# Editing a helical minibinder against a mannose-6-phosphate isomerase domain protein

The starting design is a two-helix minibinder of 63 residues. It lies across the strands and adjoining loops of its target, a mannose-6-phosphate isomerase type II C-terminal domain-containing protein from Alphaproteobacteria.

Target: MNIAFAENAFVPDLKQGGKWQTFAWGICKPLTQQDRFKVHHLVLRPGKSLDRESHFHRAEHWIVVSGSARATICGQTHEIFENQSIDIPVGQVHCLENHGKVDLHLIEIQSGTYLGEDDAQQHEDGVAA

Starting binder: MREEIRQMEAVIDQLFADLEDVAANNPPGSPAAKRKAQRIKDKSSKKLDKILPKLMKKLMAQQ

This is the structural model for those sequences.
Amino acid sequence: MNIAFAENAFVPDLKQGGKWQTFAWGICKPLTQQDRFKVHHLVLRPGKSLDRESHFHRAEHWIVVSGSARATICGQTHEIFENQSIDIPVGQVHCLENHGKVDLHLIEIQSGTYLGEDDAQQHEDGVAA
Amino acid sequence: MREEIRQMEAVIDQLFADLEDVAANNPPGSPAAKRKAQRIKDKSSKKLDKILPKLMKKLMAQQ
């Protein structure tokens, strides 16, 4: 049981974000990277989606800044609109889709004990995934 | 916040249009195409980085 997170929340060192990265589905910029949390600004182009994933050591929180998101979490689909958010608990299979006609701007917050990129388990959504 | 989003969408639209143009006018995988694409990405990143702080400030003020 470690509560050091509260200490980091008051004095973050935000001198370095990452560069914008370009993908076939859109773009993403790391805004803040700390031991126990990361924040990304993710832009998902119309008609694009991200892979189904789960994580053993982190939870995620998604905040829709503009556009709309279709979040599927453990087989249940949620439509999330501007200024709405959704939690993705540790271990839950999730994916993000933009079925709208405009860019989806989403703030992704990752928190947990291990935030390495190798903590991502890919999942197939049946054969249609 | 809407103005900043609109400005970013214009940059992002141009970014993907320019990358498509590079792909259409260059041999697949050519070094020249790769260099041009990277230059386009860098230019777009600079524009986005000028807009993003304004967006984040407004988003944090609304939270």

On binder helix 1, Ile5 and Met8 meet target His105, Ile12 and Phe16 cover target Ile27, and Asp13 pairs with target Arg45. Helix 2 gathers Ser45, Leu48, Asp49 and Leu52 around target Trp20. All structures and outcomes here are computed, not measured. Each variant is built from the best design so far, the parent, and compared with it.

1. Asp49→Ala/Leu55→Pro. Asp49 hydrogen-bonds to target Trp20 and forms a salt bridge with Lys29, while Leu55 grazes target His41. For this variant, predicted affinity declines sharply. No reliable pose emerges. Alanine cannot make either polar contact, and proline probably disrupts helix 2, so either edit could be responsible.

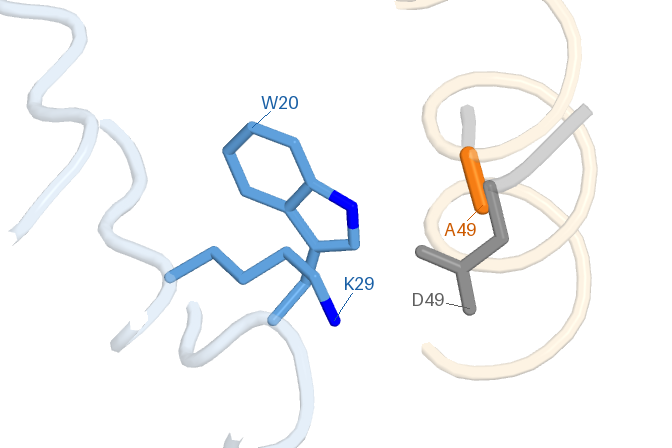
Asp49→Ala overlaid on the parent's pose, with the old side chain gray, the new one orange, and target Trp20 and Lys29 blue. Throughout, dashed lines are the polar contacts of just the one model drawn; the discussion ignores those that don't recur across predictions.

2. Met1→Leu/Asp49→Phe/Leu55→Phe. Met1 brushes target Val65, Asp49 holds target Trp20 and Lys29, and Leu55 just reaches target His41. The change is predicted to hurt binding badly. Again the binder cannot be placed with confidence. Both variants so far remove Asp49, which suggests that its carboxylate matters, though neither isolates it.

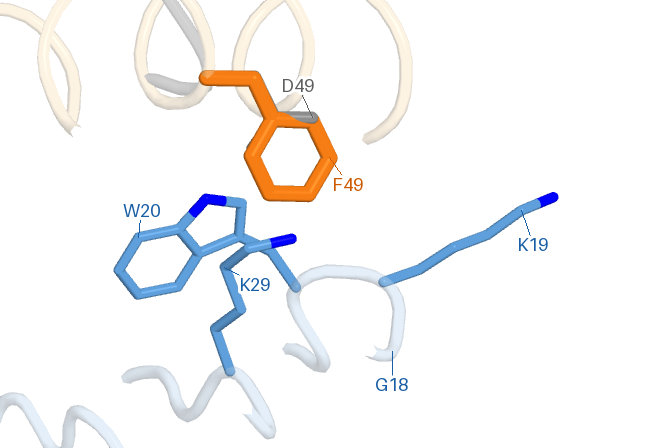
Asp49→Phe overlaid on the parent's pose, near target Lys19, Trp20 and Lys29.

3. Ala23→Lys/Ala32→Lys. Neither alanine has a lasting contact with the target. In the modelled complex, this is an affinity-enhancing change, and the variant becomes the parent. The lysines also stay clear of the target, so the contacts do not explain the gain.

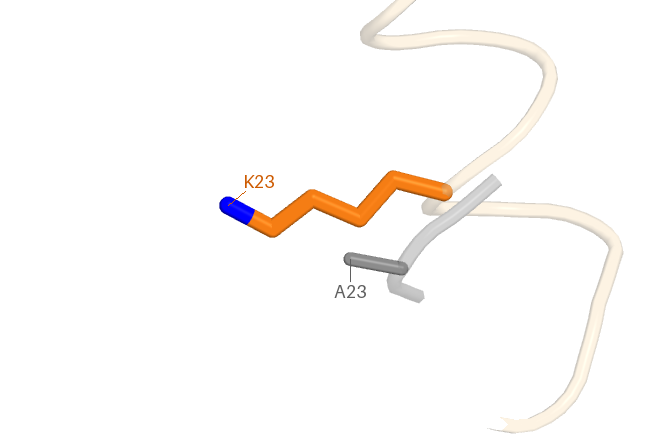
Ala23→Lys, with no target residue close enough to draw.

4. Phe16→Ile/Leu52→Arg/Gln63→Asn. Phe16 rests against target Thr22, Gly26, Ile27 and Arg45. In this parent, Leu52 meets target Leu14, Lys29 and His41, and Gln63 is free. If tested, the variant is expected to come out far behind the parent. It finds no convincing pose. Isoleucine may cover too little of the ring's footprint, and arginine would bring positive charge close to target Lys29.

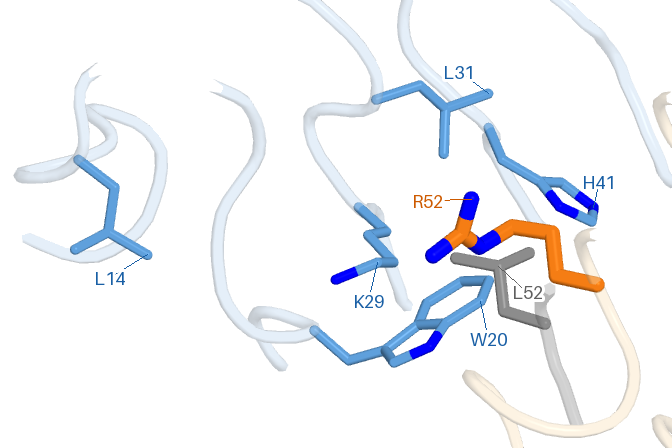
Leu52→Arg among target Leu14, Trp20, Lys29, Leu31 and His41.

5. Glu9→Arg/Leu15→Glu/Leu52→His. Glu9 skims target Asp103, Leu15 skims target Thr22 and Ile27, and Leu52 sits against target Leu14, Lys29 and His41. Predicted binding after these edits is improved, and all three are carried forward. Glu15 hydrogen-bonds to target Thr22, while His52 lies against target Trp20 and Lys29 and hydrogen-bonds to His41. Binder Ser45 also gains a bond to the backbone of target Trp20. Arg9 only grazes target Lys101, Val102 and Asp103. The new hydrogen bonds plausibly suit this partly polar surface, but no single edit can take the credit.

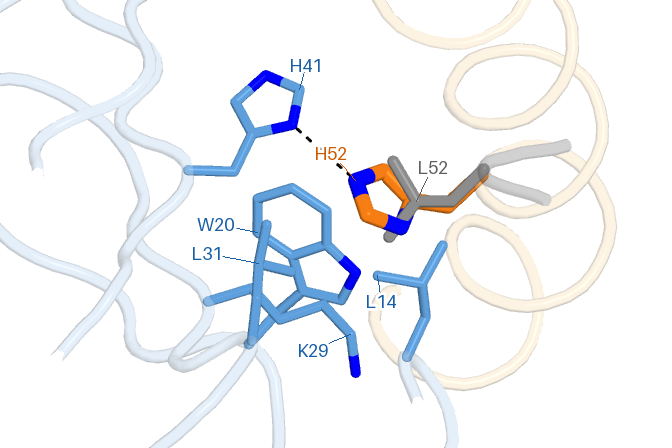
Leu52→His among target Leu14, Trp20, Lys29, Leu31 and His41.

6. Ile12→Ser/Gln38→Met/Leu48→Met. Ile12 nestles against target Ile27, Val43 and Arg45, Gln38 is off the interface, and Leu48 leans on target Trp20. For this variant, computed affinity declines steeply. Ser12 retains only a hydrogen bond to target Arg45, Met48 touches target Trp20 and Ile27, and Met38 stays free. The likeliest cost is at position 12, where a small hydroxyl group cannot cover the hydrophobic patch.

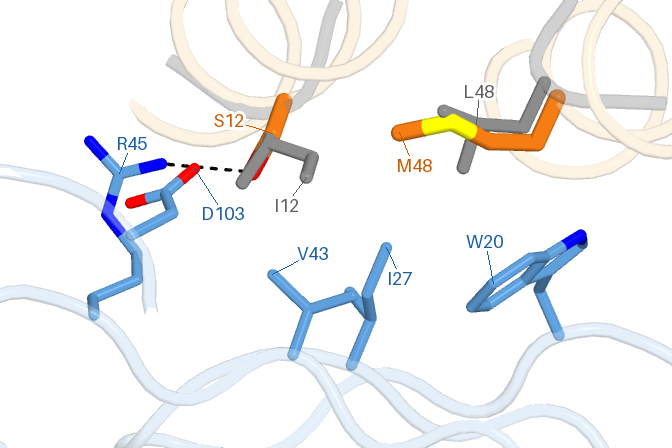
Ile12→Ser/Leu48→Met with target Trp20, Ile27, Val43 and Arg45.

7. Asp13→Glu/Gln63→Thr. Asp13 forms a salt bridge with target Arg45, and Gln63 has no stable partner. The change is predicted to be neutral for binding, so the parent stays. Glu13 keeps the bridge, although it lies near the like charge of target Asp103, and Thr63 remains free. Either acid appears able to serve here.

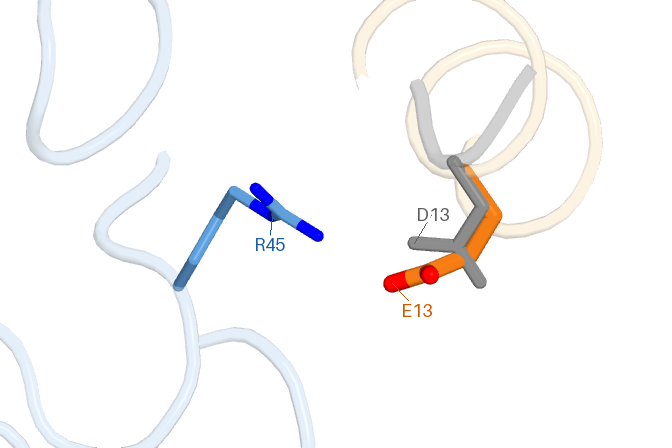
Asp13→Glu beside target Arg45.

8. Met8→Gln/Phe16→Tyr/Gln63→Met. Met8 spans target Trp20 and His105, Phe16 covers target Thr22, Gly26, Ile27 and Arg45, and Gln63 is unengaged. In the modelled complex, this is a strongly affinity-reducing change. Gln8 hydrogen-bonds to target His105 but leaves Trp20. Tyr16 bonds to the backbone of target Phe23 and Gly26 but leaves Ile27. Binder Ile12 also loses target Val43, and Met63 adds no contact. The extra hydrogen bonds apparently fail to repay the lost hydrophobic packing.

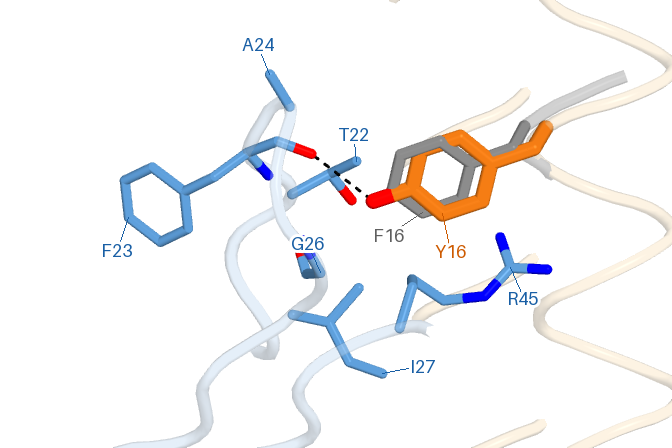
Phe16→Tyr with target Thr22, Phe23, Gly26, Ile27 and Arg45.

9. Met1→Val/Asp42→Tyr. Met1 now rests on target Val65, and Asp42 brushes target Lys19. If tested, the variant is expected to come out behind the parent. Neither new side chain holds a contact, and binder Ser45 loses its bond to the backbone of target Trp20. Valine may be too short to reach, though the two edits cannot be separated.

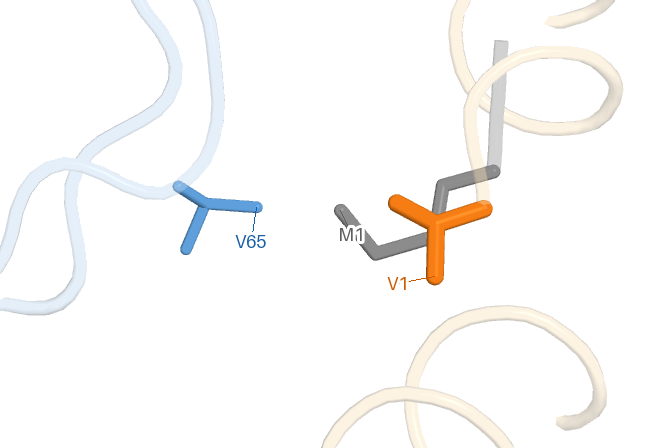
Met1→Val with target Val65.

10. Asp21→Ala/Ser44→Ala. Neither residue engages the target steadily. Modelled binding after these edits is improved, and this variant becomes the parent. The alanines make no lasting contact either, so the interface offers no explanation. Alanine favors helices more than aspartate or serine does, and may steady the binder's fold.

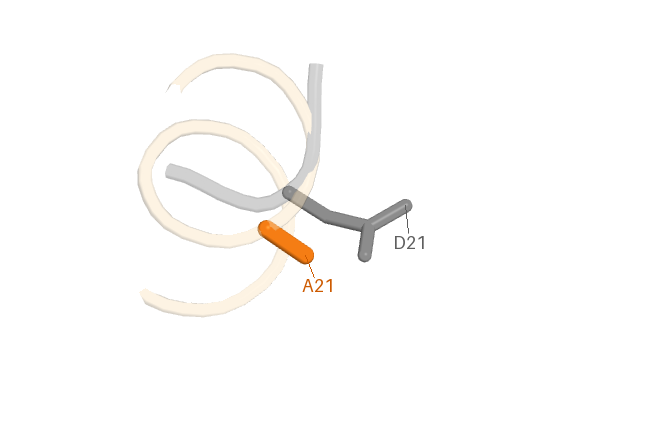
Asp21→Ala, with no target residue near enough to show.

11. Ile12→Phe/Asp13→Ser/Leu19→Phe. Ile12 sits on target Ile27, Val43 and Arg45, Asp13 pairs with that arginine, and Leu19 grazes target Thr22. For this variant, predicted affinity declines greatly. The binder adopts a different pose, with Phe12 against target His41, Val65, Ser66 and His105, while Ser13 and Phe19 lack steady partners. The ring may be too bulky for the original site, and losing the salt bridge could ease the shift.

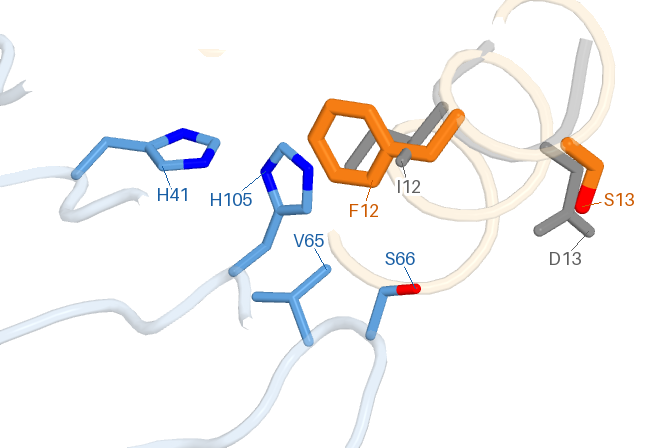
Ile12→Phe/Asp13→Ser, with the parent overlaid on the new pose, near target His41, Val65, Ser66 and His105.

12. Ile12→Leu/Asp13→Asn. Ile12 contacts target Ile27, Val43 and Arg45, and Asp13 balances the arginine's charge. The change is predicted to hurt binding. Leu12 keeps the same neighbors, while Asn13 replaces the salt bridge with a hydrogen bond. A weaker polar link or a poorer fit of leucine could account for the loss.

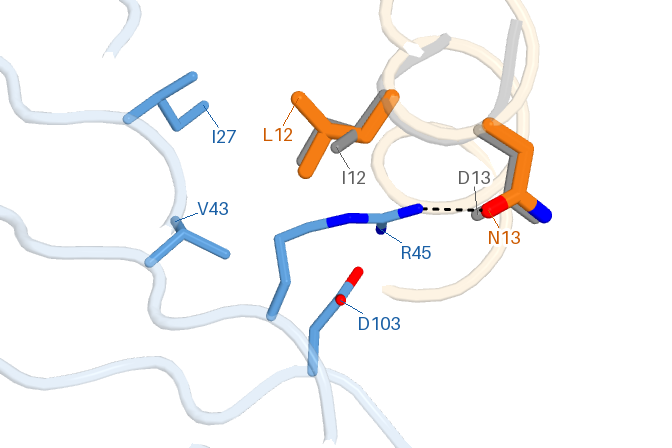
Ile12→Leu/Asp13→Asn with target Ile27, Val43, Arg45 and Asp103.

13. Leu48→Ala/Asp49→Glu/His52→Asn. All three original residues contact target Trp20. Asp49 and His52 also engage target Lys29, and His52 bonds to target His41. In the modelled complex, this is a severely affinity-reducing change. No dependable pose remains. Shrinking two side chains while lengthening the acid probably spoils the fit around the tryptophan, even though the charge is preserved.

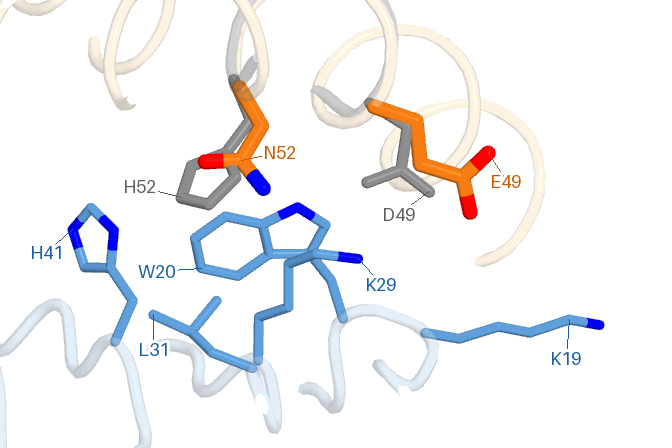
Asp49→Glu/His52→Asn overlaid on the parent's pose, near target Trp20, Lys29 and His41.

14. Asp13→Asn/Leu55→Phe. Asp13 bridges to target Arg45, and Leu55 lightly touches target His41. If tested, the variant is expected to come out level with the parent, which is retained. Asn13 hardly reaches the arginine, but Phe55 settles against target His41 and Val65, and binder Met56 picks up target Leu31. Added packing may offset the lost salt bridge.

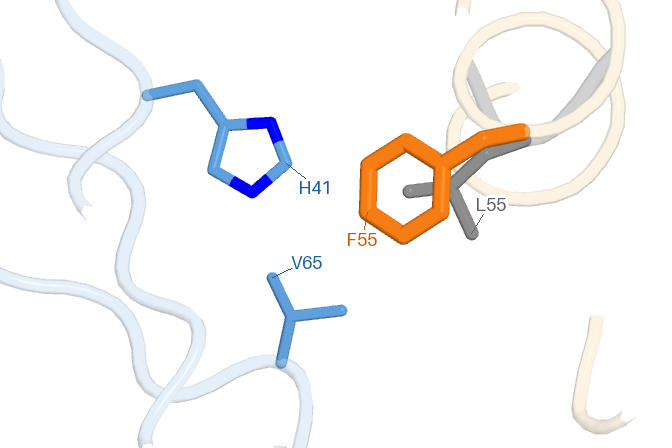
Leu55→Phe beside target His41 and Val65.

15. Glu15→Asn/Leu48→Ala. Glu15 both lies against and hydrogen-bonds to target Thr22, and Leu48 rests on target Trp20. For this variant, computed affinity declines sharply. Asn15 keeps the hydrogen bond without the packing. Ala48 still touches the tryptophan, but a methyl group presumably buries much less of its ring. Either shortening could contribute.

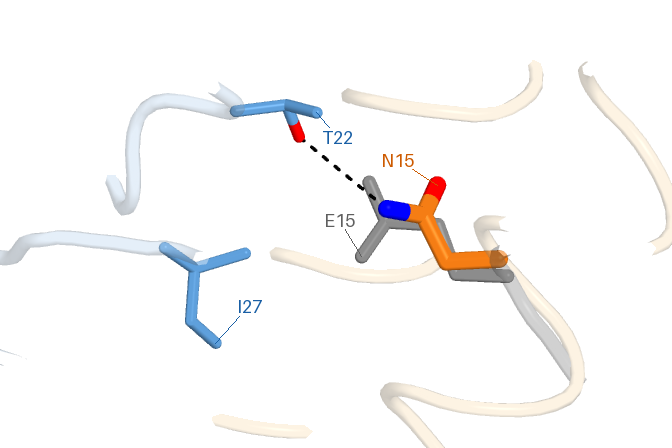
Glu15→Asn with target Thr22 and Ile27.

16. Arg9→Gln/Leu19→Phe. Arg9 lies near the like charge of target Arg45, and Leu19 skims target Thr22. The change is predicted to hurt binding. Gln9 grazes target Asp103, which now also has the like charge of binder Asp13 close by. Phe19 presses against target Thr22, while binder Glu15 loses its packing there and binder Ser45 loses its bond to the backbone of target Trp20. The new ring may displace useful contacts, or Arg9 may have tempered the neighboring acids.

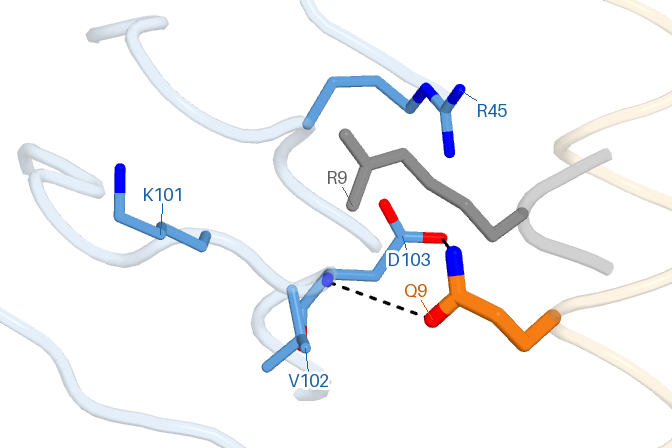
Arg9→Gln with target Arg45, Lys101, Val102 and Asp103.

The best design overall is variant 10, carrying Glu9→Arg/Leu15→Glu/Asp21→Ala/Ala23→Lys/Ala32→Lys/Ser44→Ala/Leu52→His. It is predicted to bind far better than the starting design, and its interface is modelled with confidence.

Final binder: MREEIRQMRAVIDQEFADLEAVKANNPPGSPKAKRKAQRIKDKASKKLDKIHPKLMKKLMAQQ

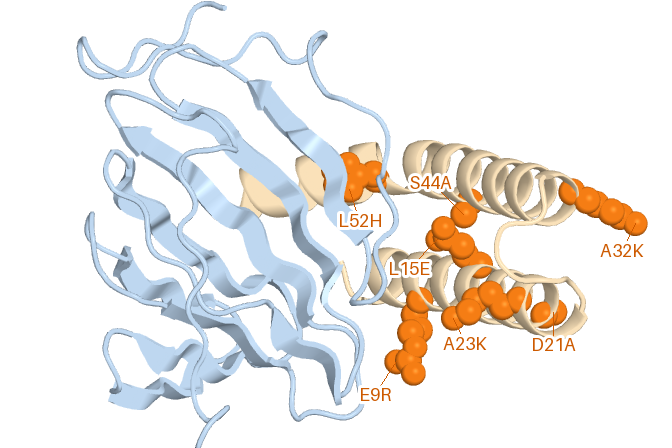
The final complex, with the target pale blue, the binder pale orange and side chains that differ from the start as orange spheres.

The predictions favor a closely fitted hydrophobic center bordered by polar partners. On helix 1, that means a medium-sized branched side chain, Ile12, over target Ile27 and Val43, a nonpolar ring, Phe16, beside it, and a flexible Met8 spanning target Trp20 and His105. At the edge, they favor an acid at position 13 facing target Arg45, and Glu15 reaching target Thr22.

On helix 2, they favor surrounding target Trp20 with bulky, hydrophobic Leu48, hydrogen-bonding Ser45, an Asp49 that also pairs with target Lys29, and a His52 that bonds to target His41. Binder Met1 and Leu59 cover target Val65. Away from the interface, the lysines at 23 and 32 and the alanines at 21 and 44 are favored as pairs.

Because the edits came in groups, the cautions are inferences. The predictions argue against replacing Asp49, shrinking Leu48, greatly changing the size of residue 12, putting proline in helix 2, placing positive charge against target Lys29, and trading central hydrophobic packing for hydrogen bonds.